Substitutions in a minibinder against a Grimontia SMI1/KNR4 family protein

The starting design is a 66-residue minibinder that lays its third and fourth helices against a largely helical face of an SMI1/KNR4 family protein from Grimontia. All structures here are computed, and each outcome is inferred from a prediction of the interface rather than measured.

Target: MESGSKQKEEAFLIVKELVDTFLGTSGDGYALNVPADMRIGNVDDDGWCEWKSTDSSVTSEDIQAIEDGLGFKLPLLLSEYLTYKCLLMTDFSVRLPQTPCDNPLFEFMEYVTLYNEKFKSLDLFPFAYDENDAGPICLDIRGFHTNESAVVVYDYTYAGDPEYRGDLAWPDLKELFLHMISELKQYQ

Starting binder: SSIPLSEEQKEFIERVLEMVEEGKSDDEIIELVEDQRNRSVRLAVIFALLEENNDDLAREIVYVFR

Backbone model:
């Protein structure tokens, strides 16, 4: 109980650092399809608009519904990411799902459908995309403890090999998040 | 631990699944789900459809999801 609360607090603090650092370096950027409540100023003639983050409307009930449907718990870092802020242009070392305020689970749920269609049989849960377009970034969920799951790149050029299970990229999701924070701070 | 769905929420999900079994059009089903304002209930519908291997309808609901 209290140790679980400390793990949740640690995950939140890591997500907060990632997101706040990102907003500090890219927080007045431009995007297409900016939801009205995230707009700063007007949409230009080409559809671009400056955007701001808002608090996420994703609730613990939404996360529970997802976990019930999946049959496993999401890593705390991922559930804290979805519940913290609404964000656009989330291109880090991997492309995390965007969370626009009018449909904050859209891109995440596209990964859920991809999981169900293809990656469930591989015990891989896709949640992001490779920055070089090799394929999805997945949790290796061969086990029940997703906070400790390895993070792999599933490179589609090797998908024809029936023994291929992705290439190990990070030993766990925490190492990926710390890497993304480090890269953002390097470019400040 | 999950928060239990109300009987009304469970009935909504059952109604969506009944419409699928009755052969109602995707448009009719999507209209019903779009009126559901509780995101957790809409998520439960999506997962119920995925469990039934109705992936195309589930994806359509994701696209209109708010």

Binder Leu43, Phe47 and Val62 cover a hydrophobic patch that includes target Ile66, Leu70, Phe106 and Met109. On one side, binder Arg39 and Ser40 meet target Asp62; on the other, binder Asp55 and Arg59 reach target Asn116 and Glu117.

Trial 1. Alanine goes in place of binder Ser2, which touches target Gln64, and lysine in place of Arg59, which hydrogen-bonds to target Thr113 and pairs with Glu117. Predicted affinity is essentially unchanged, so the start remains the running best. Lysine keeps the salt bridge but drops the hydrogen bond, suggesting that bond matters little.

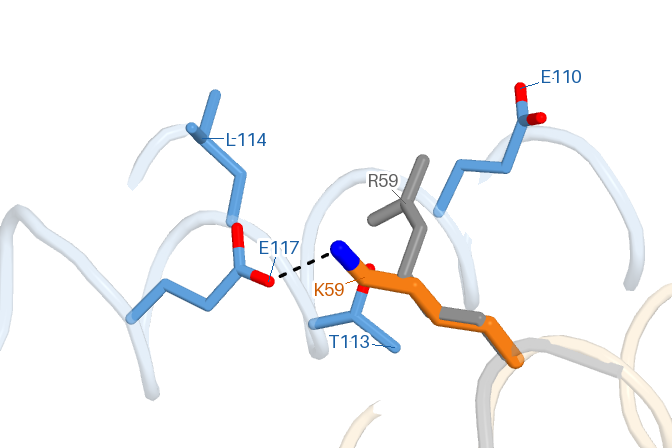
Lysine (new, orange) in place of binder Arg59 (old, gray), with target Thr113 and Glu117 (blue). Dashes in these pictures mark polar contacts in a single prediction; the discussion ignores those that don't recur across predictions.

Trial 2. Glutamate replaces both binder Leu43, nestled among target Ile66, Leu105 and Met109, and binder Asp55, hydrogen-bonded to target Asn116. The variant is expected to be a far weaker binder. No reliable pose emerges; burying a carboxylate beside target Asp62 is the likelier culprit, though the substitutions are not separated.

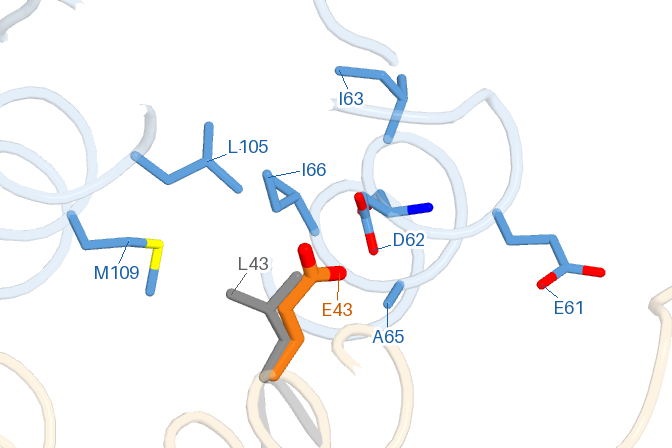
Glutamate in place of binder Leu43, overlaid on the earlier pose near target Asp62, Ile66 and Met109.

Trial 3. The binder takes tryptophan in place of Val62, which rests on target Phe106 and Met109, and glutamine in place of Phe65, which contacts target Asn103. Predicted affinity decreases. Tryptophan also reaches target Glu110 and Thr113, but glutamine hardly engages and binder Ser40 loses hydrogen bonds, perhaps because the bulky ring shifts the binder.

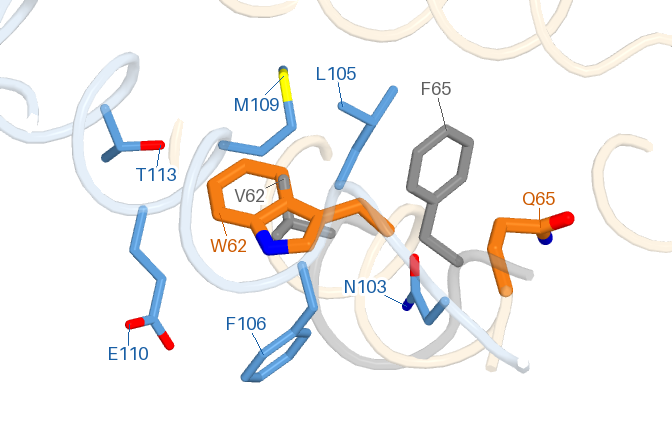
Tryptophan and glutamine in place of binder Val62 and Phe65, near target Asn103, Phe106 and Met109.

Trial 4. Histidine replaces binder Ser1, which grazes target Gln64, and asparagine replaces Leu50, which leans on target Asn116. Together they are expected to hurt badly. Asparagine bonds to the backbone of target Tyr115 and other polar contacts appear, but binder Ser40 loses bonds to target Glu61 and Asp62. The gains may come at the cost of seating the opposite end.

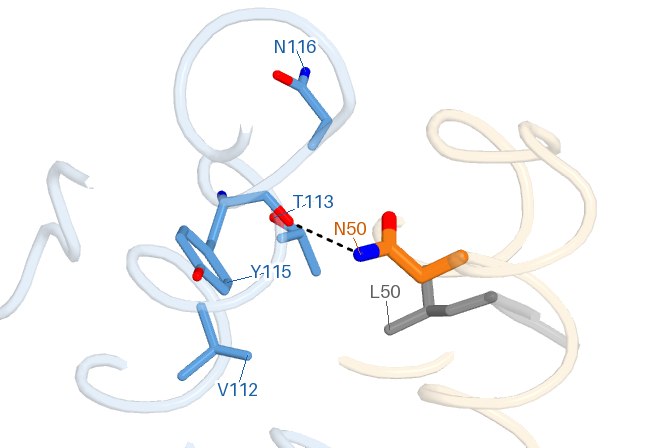
Asparagine in place of binder Leu50, near target Tyr115 and Asn116.

Trial 5. Proline goes in place of binder Ser40, hydrogen-bonded to target Glu61 and Asp62, and isoleucine in place of Leu43, on the hydrophobic patch. Predicted affinity increases, and this becomes the running best. Proline lies against the same two acids, while isoleucine keeps target Asp62, Ala65 and Ile66 but leaves Leu105 and Met109. The contacts do not explain the gain; proline may steady the beginning of its helix.

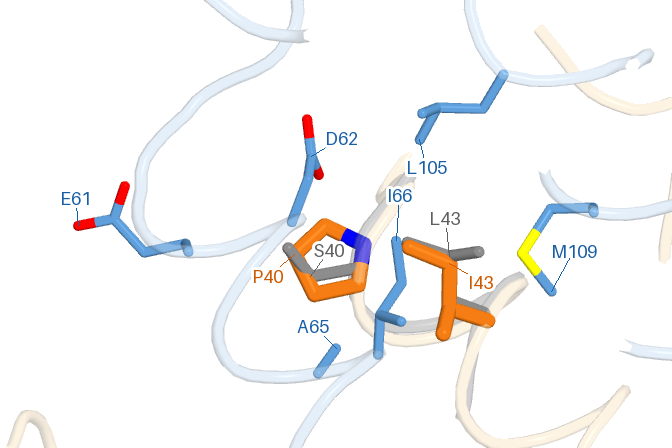
Proline and isoleucine in place of binder Ser40 and Leu43, near target Glu61, Asp62 and Ile66.

Trial 6. Threonine replaces binder Phe47, which covers target Ile66, Gly69, Leu70 and Val112, and lysine replaces Val62, over target Phe106 and Met109. Predicted affinity falls sharply, and the binder cannot be placed with confidence. Both substitutions put polar groups against nonpolar surface, so either could be responsible.

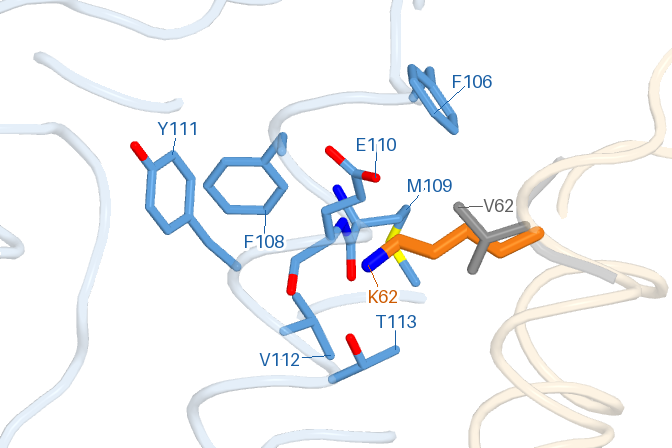
Lysine in place of binder Val62, overlaid on the earlier pose near target Phe106 and Met109.

Trial 7. The binder takes glutamine in place of Phe47, over target Gly69 and Leu70, and phenylalanine in place of Leu50, beside target Asn116. A much weaker binder is expected, with no dependable pose. As in the previous trial, position 47 turns polar, which suggests it needs a hydrophobic side chain.

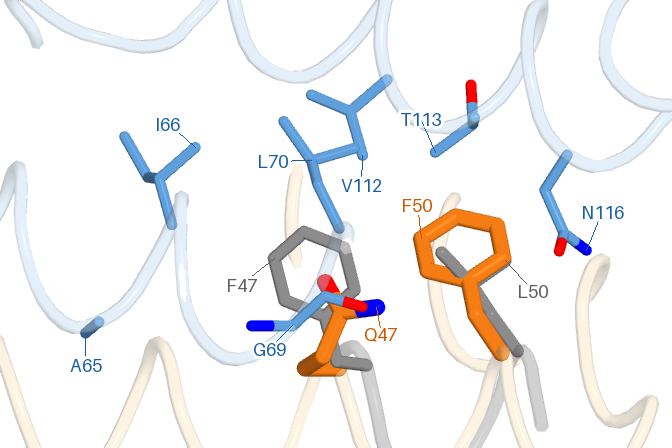
Glutamine and phenylalanine in place of binder Phe47 and Leu50, overlaid on the earlier pose near target Leu70 and Asn116.

Trial 8. Alanine replaces binder Ser1, just brushing target Gln64, and phenylalanine replaces Arg66, which bonds to the backbone of target Asp102. The pair is expected to hurt. The new ring meets target Leu105 and Phe106, and its backbone bonds to target Asn103, but a positive charge may suit this spot near an aspartate better.

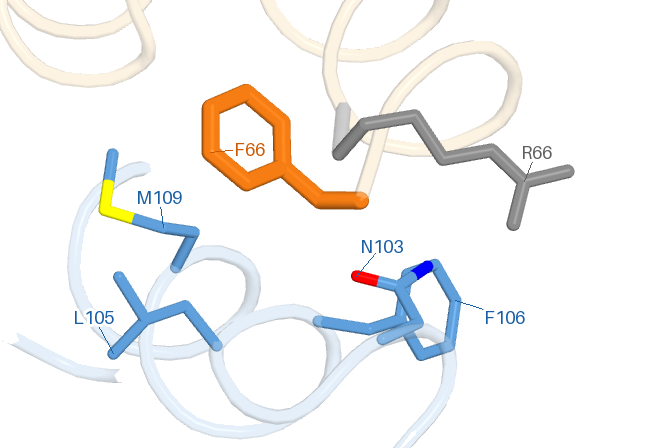
Phenylalanine in place of binder Arg66 near target Leu105 and Phe106, with the old binder overlaid on the new pose.

Trial 9. Leucine goes in place of both binder Ile43 and Phe47, which share target Ile66. Predicted affinity holds about level, and the running best stands. Both leucines touch target Ile66 and Met109, and the one at 47 still covers target Gly69 and Leu70, so an aromatic ring seems unnecessary there.

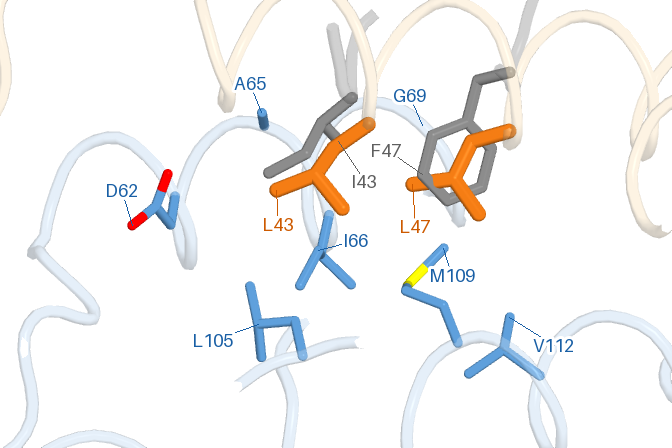
Leucines in place of binder Ile43 and Phe47, near target Ile66, Gly69 and Met109.

Trial 10. Aspartate replaces binder Ile46 and phenylalanine replaces Val62; both old side chains press on target Met109. Predicted affinity decreases steeply. Phenylalanine preserves valine's packing partners, whereas aspartate scarcely reaches the methionine. A charge beside that nonpolar side chain is probably costly, though the larger ring may contribute.

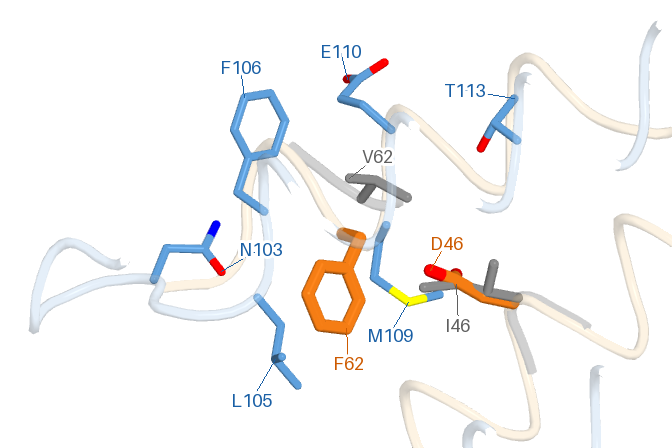
Aspartate and phenylalanine in place of binder Ile46 and Val62, near target Phe106 and Met109.

Trial 11. The binder takes lysine in place of Pro4, which has no lasting target contact, and tryptophan in place of Pro40, against target Glu61 and Asp62. It is expected to be a weaker binder. Lysine finds no partner, tryptophan keeps only target Glu61, and the binder's N-terminus gains contacts while others lapse at the far edge. Compact proline probably fits better.

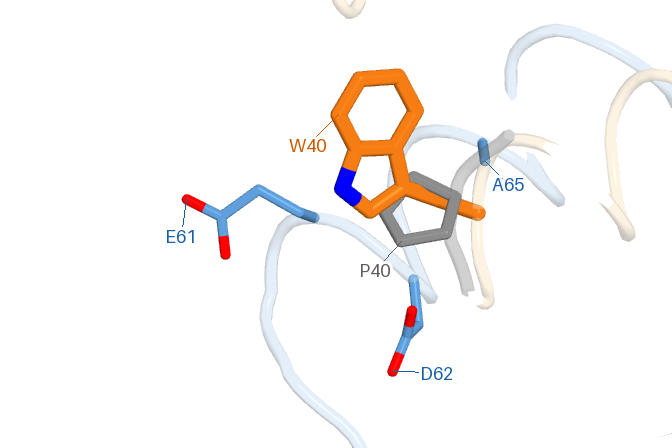
Tryptophan in place of binder Pro40, near target Glu61 and Asp62.

Trial 12. Glutamine replaces binder Arg39, which hydrogen-bonds to target Ser57 and forms a salt bridge with Asp62, and phenylalanine replaces binder Leu50, beside target Asn116. This is expected to hurt greatly. Glutamine merely touches the aspartate, and the ring settles on target Thr113. Losing arginine's polar contacts is a plausible cause, but the same phenylalanine also accompanies the large drop in trial 7.

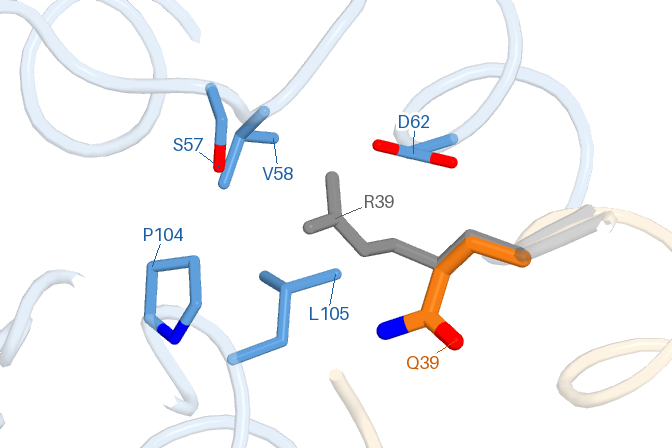
Glutamine in place of binder Arg39, near target Ser57 and Asp62.

Trial 13. Glutamine goes in place of binder Arg59, paired with target Glu117, and valine in place of Phe65, now against target Leu105 and Met109. The substitutions are expected to help, and both join the running best. Glutamine touches target Thr113 without the salt bridge, valine makes little contact, and the backbone of binder Arg66 gains a bond to target Asn103. A smaller residue may let the tail settle, though neither substitution is tested alone.

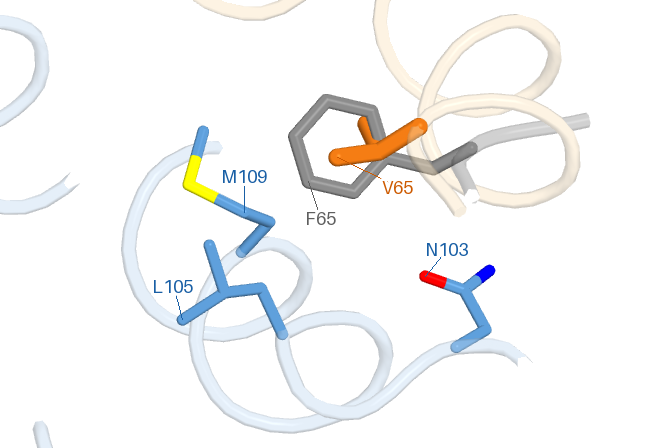
Valine in place of binder Phe65, near target Asn103, Leu105 and Met109.

Trial 14. Histidine replaces binder Ser2, which skims target Gln64 and Asp68, and tyrosine replaces binder Val65, lightly touching target Asn103 and Leu105. Predicted affinity decreases. Histidine rests on target Gln64 and the tyrosine backbone bonds to target Asn103, but binder Tyr63 and Arg66 lose their backbone bonds to that asparagine. A ring at 65 may unsettle the tail.

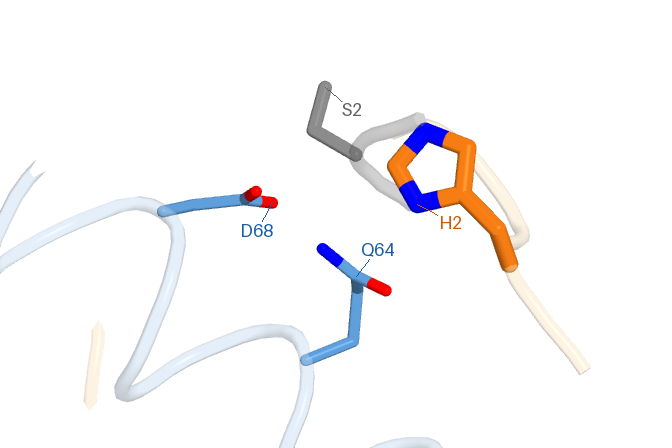
Histidine in place of binder Ser2 near target Gln64 and Asp68, with the old binder overlaid on the new pose.

Trial 15. Lysine replaces both binder Gln9, which makes no stable target contact, and Arg66, whose backbone bonds to target Asn103. No real change in affinity is predicted, and neither is kept. The lysine at 66 retains the bond and the charge, which likely explains the tolerance.

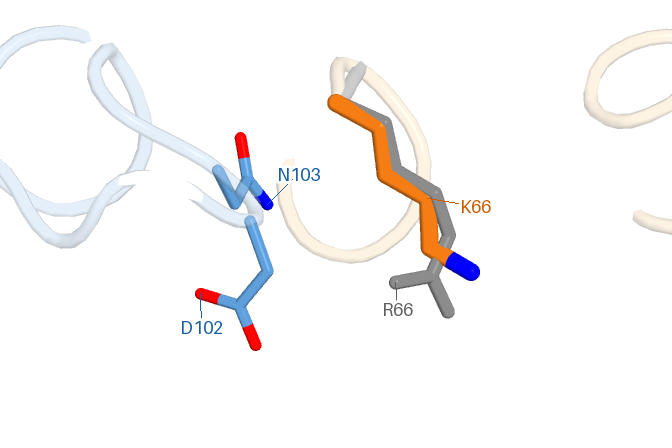
Lysine in place of binder Arg66, near target Asp102 and Asn103.

Trial 16. The binder takes methionine in place of Ile3, at the fringe near target Gln64, and valine in place of Ile43, on target Asp62, Ala65 and Ile66. It is expected to bind about as well, leaving the running best unchanged. Methionine has no persistent contact, while valine keeps target Ala65 and Ile66, apparently enough nonpolar cover.

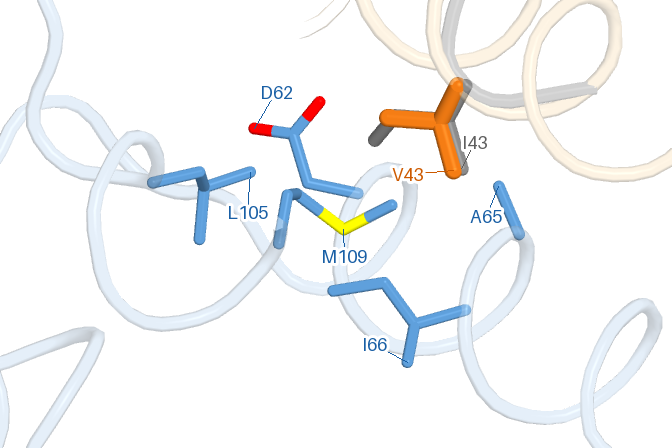
Valine in place of binder Ile43, near target Ala65 and Ile66.

The best design overall comes from trial 13. It carries Pro40, Ile43, Gln59 and Val65, has a confidently modelled interface, and is expected to be a stronger binder than the start.

Final binder: SSIPLSEEQKEFIERVLEMVEEGKSDDEIIELVEDQRNRPVRIAVIFALLEENNDDLAQEIVYVVR

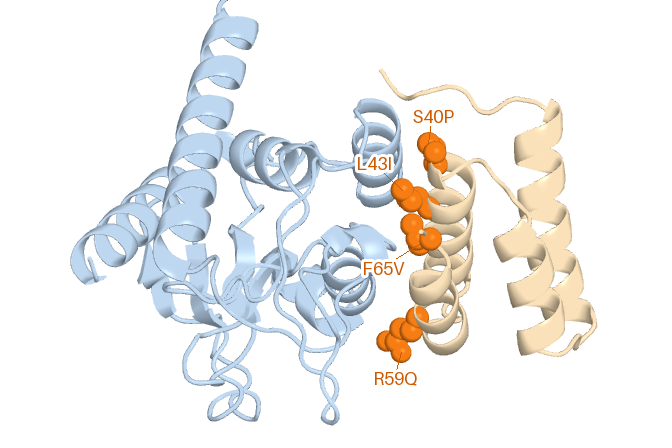
The final complex, with the target pale blue, the binder pale orange and the substituted side chains as orange spheres.

The predictions favor a nonpolar center, with binder positions 43, 46, 47 and 62 covering the patch around target Ile66, Leu70, Phe106 and Met109. Isoleucine, leucine or valine serves at 43, and phenylalanine or leucine at 47, alongside isoleucine at 46 and valine at 62. Around this center they favor arginine at 39 facing target Ser57 and Asp62, proline at 40 and leucine at 50. Glutamine suffices at 59, and the preferred tail has a small residue at 65, a basic one at 66 and backbone bonds to target Asn103.

Because the substitutions come in pairs, these preferences remain inferences. The clearest thing to avoid is a polar or charged residue in the center, which always accompanies a large predicted loss. Bulky rings at 40, 50, 62, 65 and 66 also look unfavorable, even where they add contacts.